The target is a eukaryotic initiation factor 4E family protein from Parabasalia.

Target sequence: MSIEKDGTLYREWTLWYLIPDRYTMKEAAWKDFLHPIADFDTIDKFWAAFNSIEKASLLPKGCRYYVFRKGILPLWEDHANISGHEVSIEHTIAKAKKPKVNDRWEDVLFSVIGESFPYSDKINGVEFTVRTETFKIGVWVSQTPYEVTNAISAELAKLIRWNTPVKVSEIKI

Starting nanobody binder, numbered sequentially along its chain: EVQLVESGGGVVQPGGSLRLSCVASRITFSNNWIAWYRQTPGNQRDWLATIKNKDLSIYADSVKGRFTVSRDNAKNTVYLQMNSLRPEDTALYYCRDLTNNYWGQGTLVTVSS

Here is the predicted structure of the unmutated complex.
Amino acid sequence: MSIEKDGTLYREWTLWYLIPDRYTMKEAAWKDFLHPIADFDTIDKFWAAFNSIEKASLLPKGCRYYVFRKGILPLWEDHANISGHEVSIEHTIAKAKKPKVNDRWEDVLFSVIGESFPYSDKINGVEFTVRTETFKIGVWVSQTPYEVTNAISAELAKLIRWNTPVKVSEIKI
Amino acid sequence: EVQLVESGGGVVQPGGSLRLSCVASRITFSNNWIAWYRQTPGNQRDWLATIKNKDLSIYADSVKGRFTVSRDNAKNTVYLQMNSLRPEDTALYYCRDLTNNYWGQGTLVTVSS
């Protein structure tokens, strides 16, 4: 009996975008600004969804894309995310070449959905965020020992090659 | 007109190896997302592997560890190295430029004793 399967990714994912309200942002209000775009479990569906949305580097300030495992919300209070870590790297917008930023986001995203990170089974999702003065790419990791987050950090640094350090932050409410 | 031409198919015994090539004309593969698919009779073409650059490729679970995709930009060519071949790997193999949505015509691989 074969469990091998052509055509599909290892798991199903959801692509989200977030457009924050300029008023008060509380964690309970945060989920009101999340909007699912598409679910995908094949490279073809991924490509169709990815081509239908704006380039990440062109998002308005404060906006985000997320790609998370189907069934896990890109929220701190989701059971899968609590006590985990975000492994992230930032690049100054003023110094950025936007096509390169988009290319690096695609490299990380492709690696996450393709399960090519070390300890890929511990990765819940990935985000792209336009902050006030930086672009941020983050990988959300479940609760794990430091050796796991260190390995994921090293791979993120290798893929991105921005001359800034990778940060690891605990996901807590 | 744009053409993707696969080659390197043939008949091999189980456990054998083959290397497929996909050469593009009238476009440059450069940094495009290039994929390999295969098709058995009566079925859709199914995805096997995708490559963007030499350090970034992903694979369907059915071929991971046995197949390796690679590229040579100077030759405008993408390769699929197939090792430890099994009878169920018998199929038409297609190259696809995902970025521009072009397909090759396919090359036949037969794995039989």

All structures and binding effects here are computed, so they are plausible estimates rather than measurements.

## Design 1

Are the binder mutations T50D and S57W expected to increase affinity?

No, a large decrease is expected. In the binder's CDR2, T50 rests against target F110, while S57 only grazes target F110 and S116. The variant cannot be placed reliably on the target. A charge beside the aromatic ring may be costly, as may the bulk of tryptophan. The starting sequence remains the working design.

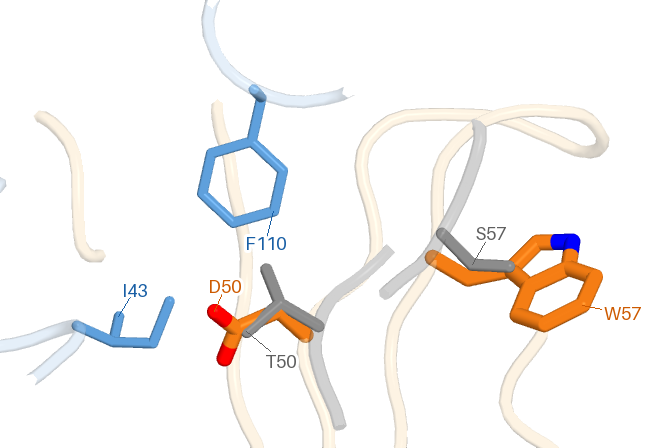
T50D and S57W near target I43 and F110, with old side chains gray, new ones orange and target residues blue. Only one of the repeated predictions is pictured each time, with dashes for its possible hydrogen bonds; the text goes by what most predictions agree on, which may be fewer bonds.

## Design 2

Is the S57L and L98R variant predicted to bind more strongly or more weakly than the working design?

Much more weakly, according to the prediction. Binder S57 is peripheral, but L98 in CDR3 makes a backbone hydrogen bond with target W47. Arginine might disturb that arrangement, although no dependable structure emerges to show which mutation matters.

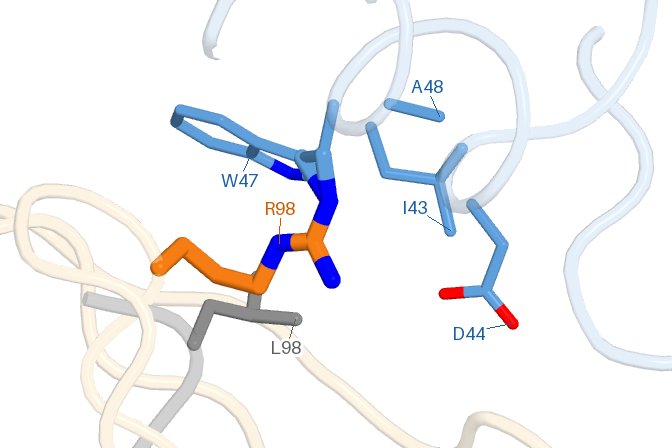
L98R near target I43, D44, W47 and A48.

## Design 3

How do L56Y and S57A alter the interaction with the target?

The predicted interaction is greatly diminished. Binder L56, in CDR2, lies against D107 and F110 on a target helix. A rigid tyrosine ring may fit poorly there, while alanine removes a hydroxyl next door. The new contacts are uncertain.

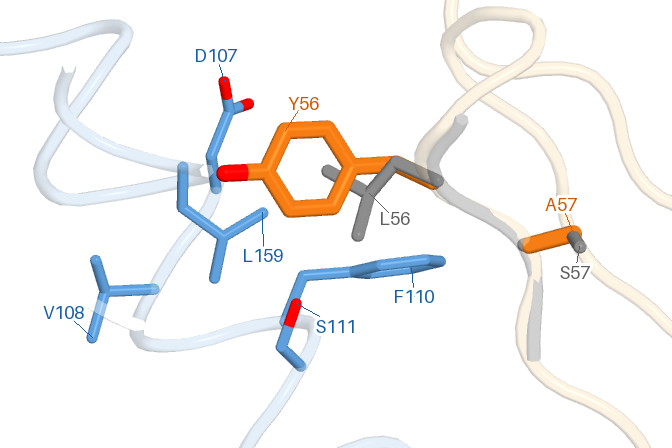
L56Y and S57A overlaid on the earlier pose, near target D107, F110 and L159.

## Design 4

What do L56S and S57D do to binding?

They are predicted to impair it severely, leaving no clear binding arrangement. Serine probably cannot cover target F110 as leucine does, and aspartate adds negative charge near an acidic helix. The working design is still the starting sequence.

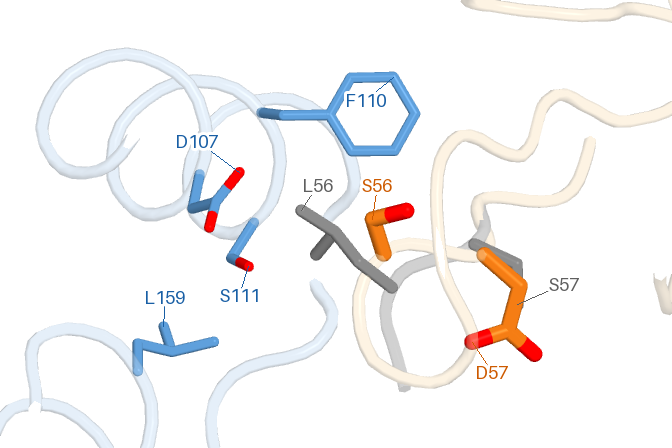
L56S and S57D overlaid on the earlier pose, near target D107, F110 and S111.

## Design 5

Are L56V and I58L expected to raise affinity?

Yes, an increase is expected. Binder V56 keeps leucine's contacts with target D107 and F110. Position 58, also in CDR2, stays on target F110 but trades G114 for I113. Elsewhere, binder W33 gains contact with target F50, and binder K52 settles against target E106.

Reshaping these side chains while keeping them hydrophobic may improve the fit, though neither mutation can be credited alone. Both enter the working design.

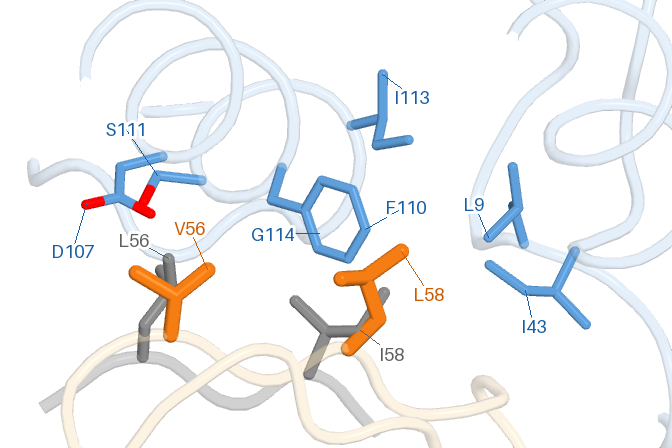
I58L and L56V near target D107, F110, I113 and G114.

## Design 6

Do V56I and L58Q make a stronger binder or a weaker one?

A far weaker one is predicted, with no trustworthy placement. Isoleucine slightly enlarges the side chain facing target D107 and F110. Glutamine brings a polar amide to where leucine meets hydrophobic target F110 and I113, a plausible but unproven cause.

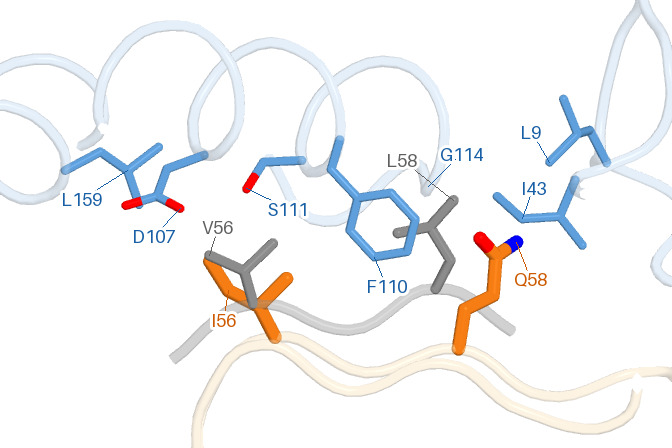
L58Q and V56I near target I43, D107, F110 and G114.

## Design 7

How do W33Y and V56M change the interaction?

They sharply diminish it in the prediction. Binder W33, in CDR1, nestles among target F46, W47, F50 and F110, and tyrosine may cover this aromatic patch less fully. Methionine also lengthens the side chain beside target D107 and F110. The variant's structure is too uncertain to reveal either effect.

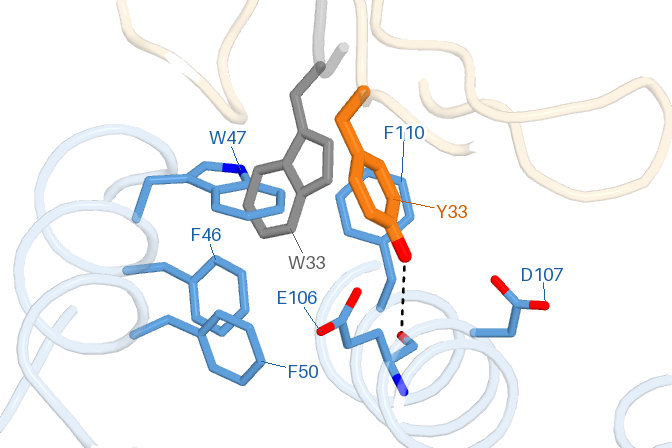
W33Y near target F46, W47, F50 and F110.

## Design 8

What effect do K52R and L58G have on binding?

They are expected to impair it greatly. Binder K52, in CDR2, forms salt bridges with target D103, E106 and D107. Arginine keeps the charge but changes its geometry, while glycine removes the side chain touching target F110 and I113. Either could explain why no reliable complex emerges.

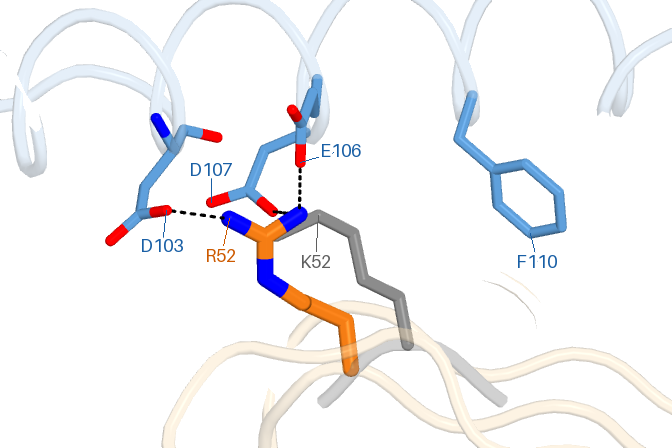
K52R near target D103, E106, D107 and F110.

## Design 9

Should W33F and V56L be expected to increase affinity?

No, a large drop is expected. Binder F33 touches target W47, E106 and F110 but lacks tryptophan's contacts with F46 and F50. Binder L56 keeps target D107 and F110 and adds S111. Binder K52 loses its packing against target E106 and F110, and the binder's framework W47 loses target L9. The smaller ring may loosen the surrounding interface.

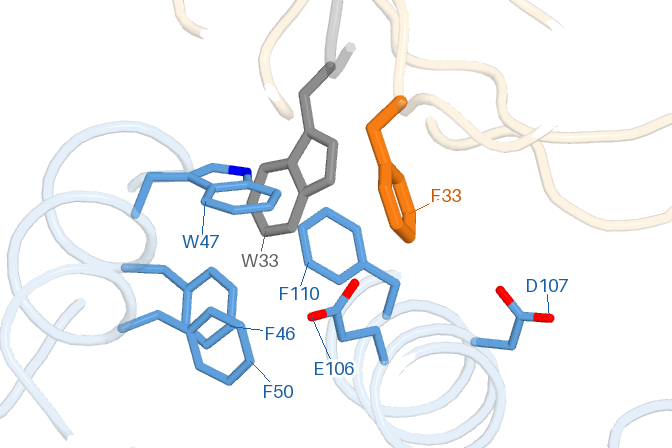
W33F near target F46, W47, F50, E106 and F110.

## Design 10

Which better describes the W33Y and L58F variant, a stronger binder or a weaker one?

A weaker one, as modelled. Binder Y33 keeps target W47 and F110 and hydrogen-bonds to E106, but gives up F46 and F50. Binder F58 keeps target F110 and exchanges I113 for I43 and G114. Binder D55 gains a salt bridge to target R161, while binder K52 leaves target F110. The new polar contacts apparently do not repay the lost packing.

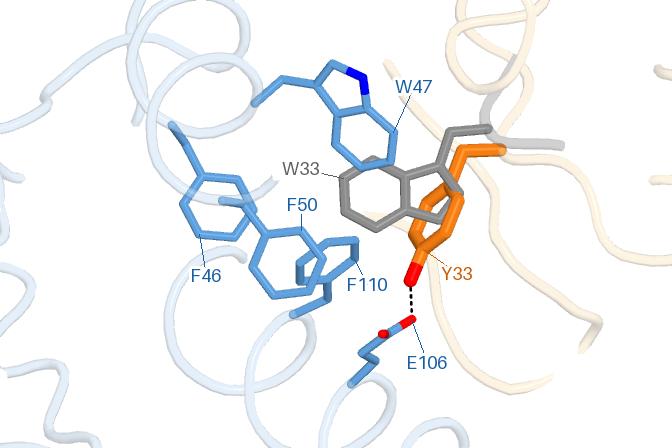
W33Y near target F46, W47, F50, E106 and F110.

## Design 11

How do N53Y and R96F affect the interaction?

The computed interaction is greatly diminished. Binder N53, in CDR2, hydrogen-bonds to target D107, and binder R96, in CDR3, forms a salt bridge with target D44. The new contacts cannot be assigned, but phenylalanine cannot pair charges, and tyrosine may be too long for the original hydrogen bond.

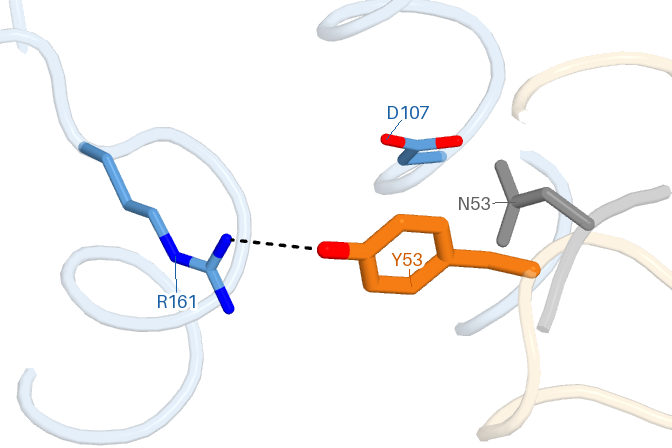
N53Y near target D107 and R161.

## Design 12

What happens to binding with N53W and L58I?

It is predicted to suffer heavily. Binder W53 loses the hydrogen bond to target D107 and merely brushes R104. Binder I58 keeps target F110 but shifts from I113 to G114. Binder W33 also loses target F46 and F50, and binder K52 no longer rests against target E106, suggesting that the disturbance spreads.

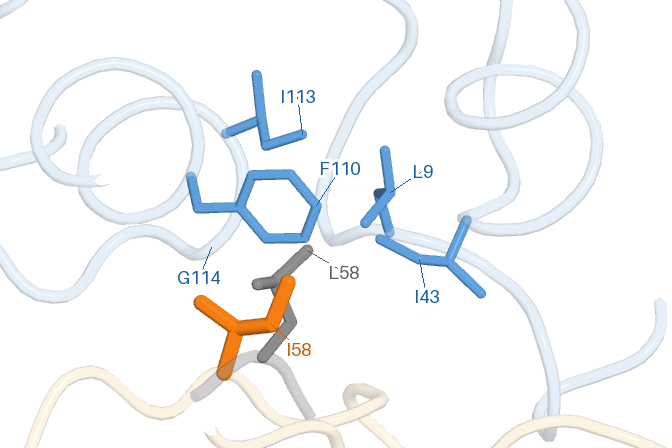
L58I near target I43, F110, I113 and G114.

## Design 13

Is higher affinity expected from T50W and R96L?

No, much lower affinity is expected, and the binder's placement is uncertain. In the working design, T50 sits against target I43, where tryptophan may lack room. Leucine at binder position 96 cannot keep the salt bridge to target D44.

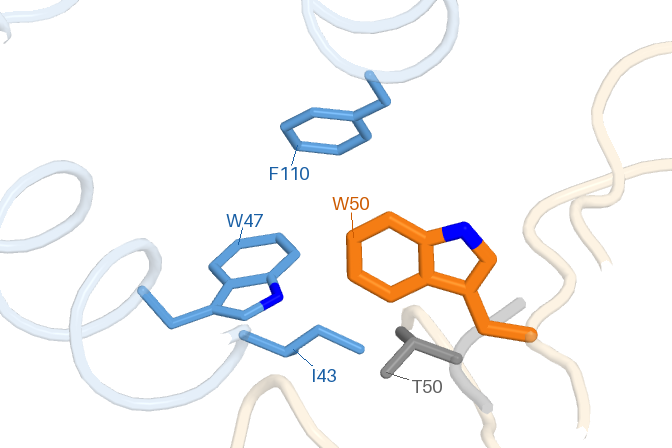
T50W near target I43, W47 and F110.

## Design 14

Is the T50L and N53L variant stronger or weaker than the working design?

It is predicted to be weaker. Binder L50 reaches target F110 as well as I43, but binder L53 only skims target D107, without the hydrogen bond. Binder W33 gains a hydrogen bond to target E106 yet loses F46 and F50. Binder D55 meets target K158, while binder K52 loses packing against target E106. The losses seem to outweigh the gains, and design 5 remains the working design.

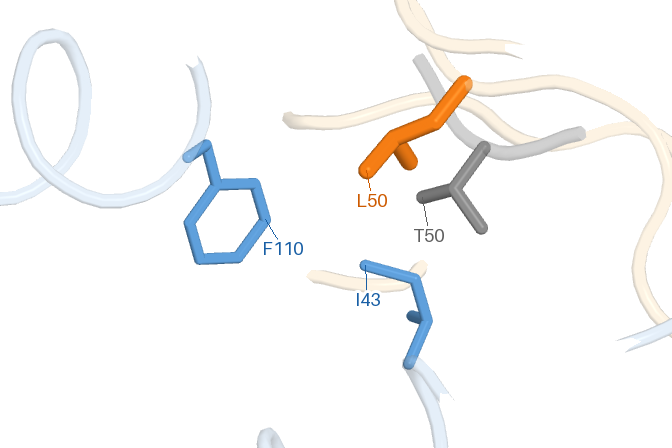
T50L near target I43 and F110.

## Design 15

How do V56L and L58M alter the interaction?

The predicted interaction is enhanced. Binder L56 keeps target D107 and F110 and reaches L159. Binder M58 keeps target F110 and I113 and adds I43 and G114, perhaps because its flexible chain follows the hydrophobic surface closely.

Binder N31 now touches target D103, and binder W33 gains target I43 and a hydrogen bond to E106 while losing F50. Binder N53 loses its hydrogen bond to target D107, so that bond appears dispensable. Both mutations are kept.

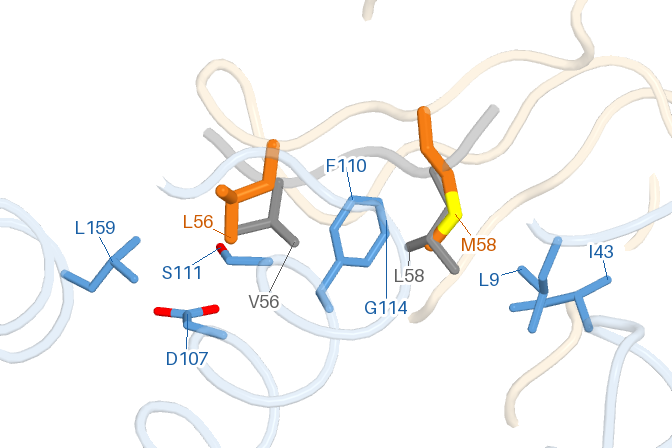
L58M and V56L near target I43, D107, F110, G114 and L159.

## What the target wants

Design 15 is the best overall: EVQLVESGGGVVQPGGSLRLSCVASRITFSNNWIAWYRQTPGNQRDWLATIKNKDLSMYADSVKGRFTVSRDNAKNTVYLQMNSLRPEDTALYYCRDLTNNYWGQGTLVTVSS

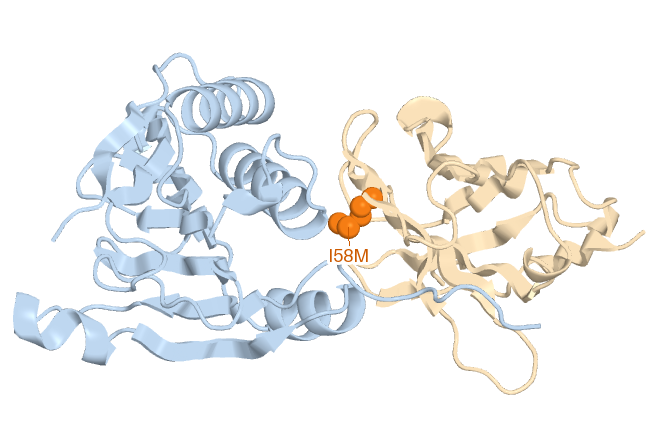
The final complex, with the target pale blue, the binder pale orange and the side chain that differs from the start as orange spheres.

Position 56 is leucine again, so I58M alone accounts for a large predicted gain over the start. The modelled interface carries moderate confidence.

The predictions favor hydrophobic cover around target F110 and the neighboring helical surface. On the binder, that means tryptophan at 33 for the aromatic patch, flexible methionine at 58, leucine or valine at 56, and a small threonine at 50.

They also favor keeping positive charges opposite the target's acids: binder K52 with target D103 and D107, and binder R96 with target D44. The framework, never mutated here, adds a hydrogen bond from Y37 to target D44, a salt bridge from R38 to target D6, and a backbone hydrogen bond from binder W47 to target G7.

The predictions disfavor designs with smaller rings at binder position 33, charge or bulk at 50, arginine at 52 or 98, large hydrophobic residues at 53, replacements for S57, glutamine or glycine at 58, or no charge at 96. These mutations all come in pairs, so each is a change to treat cautiously rather than a proven cause.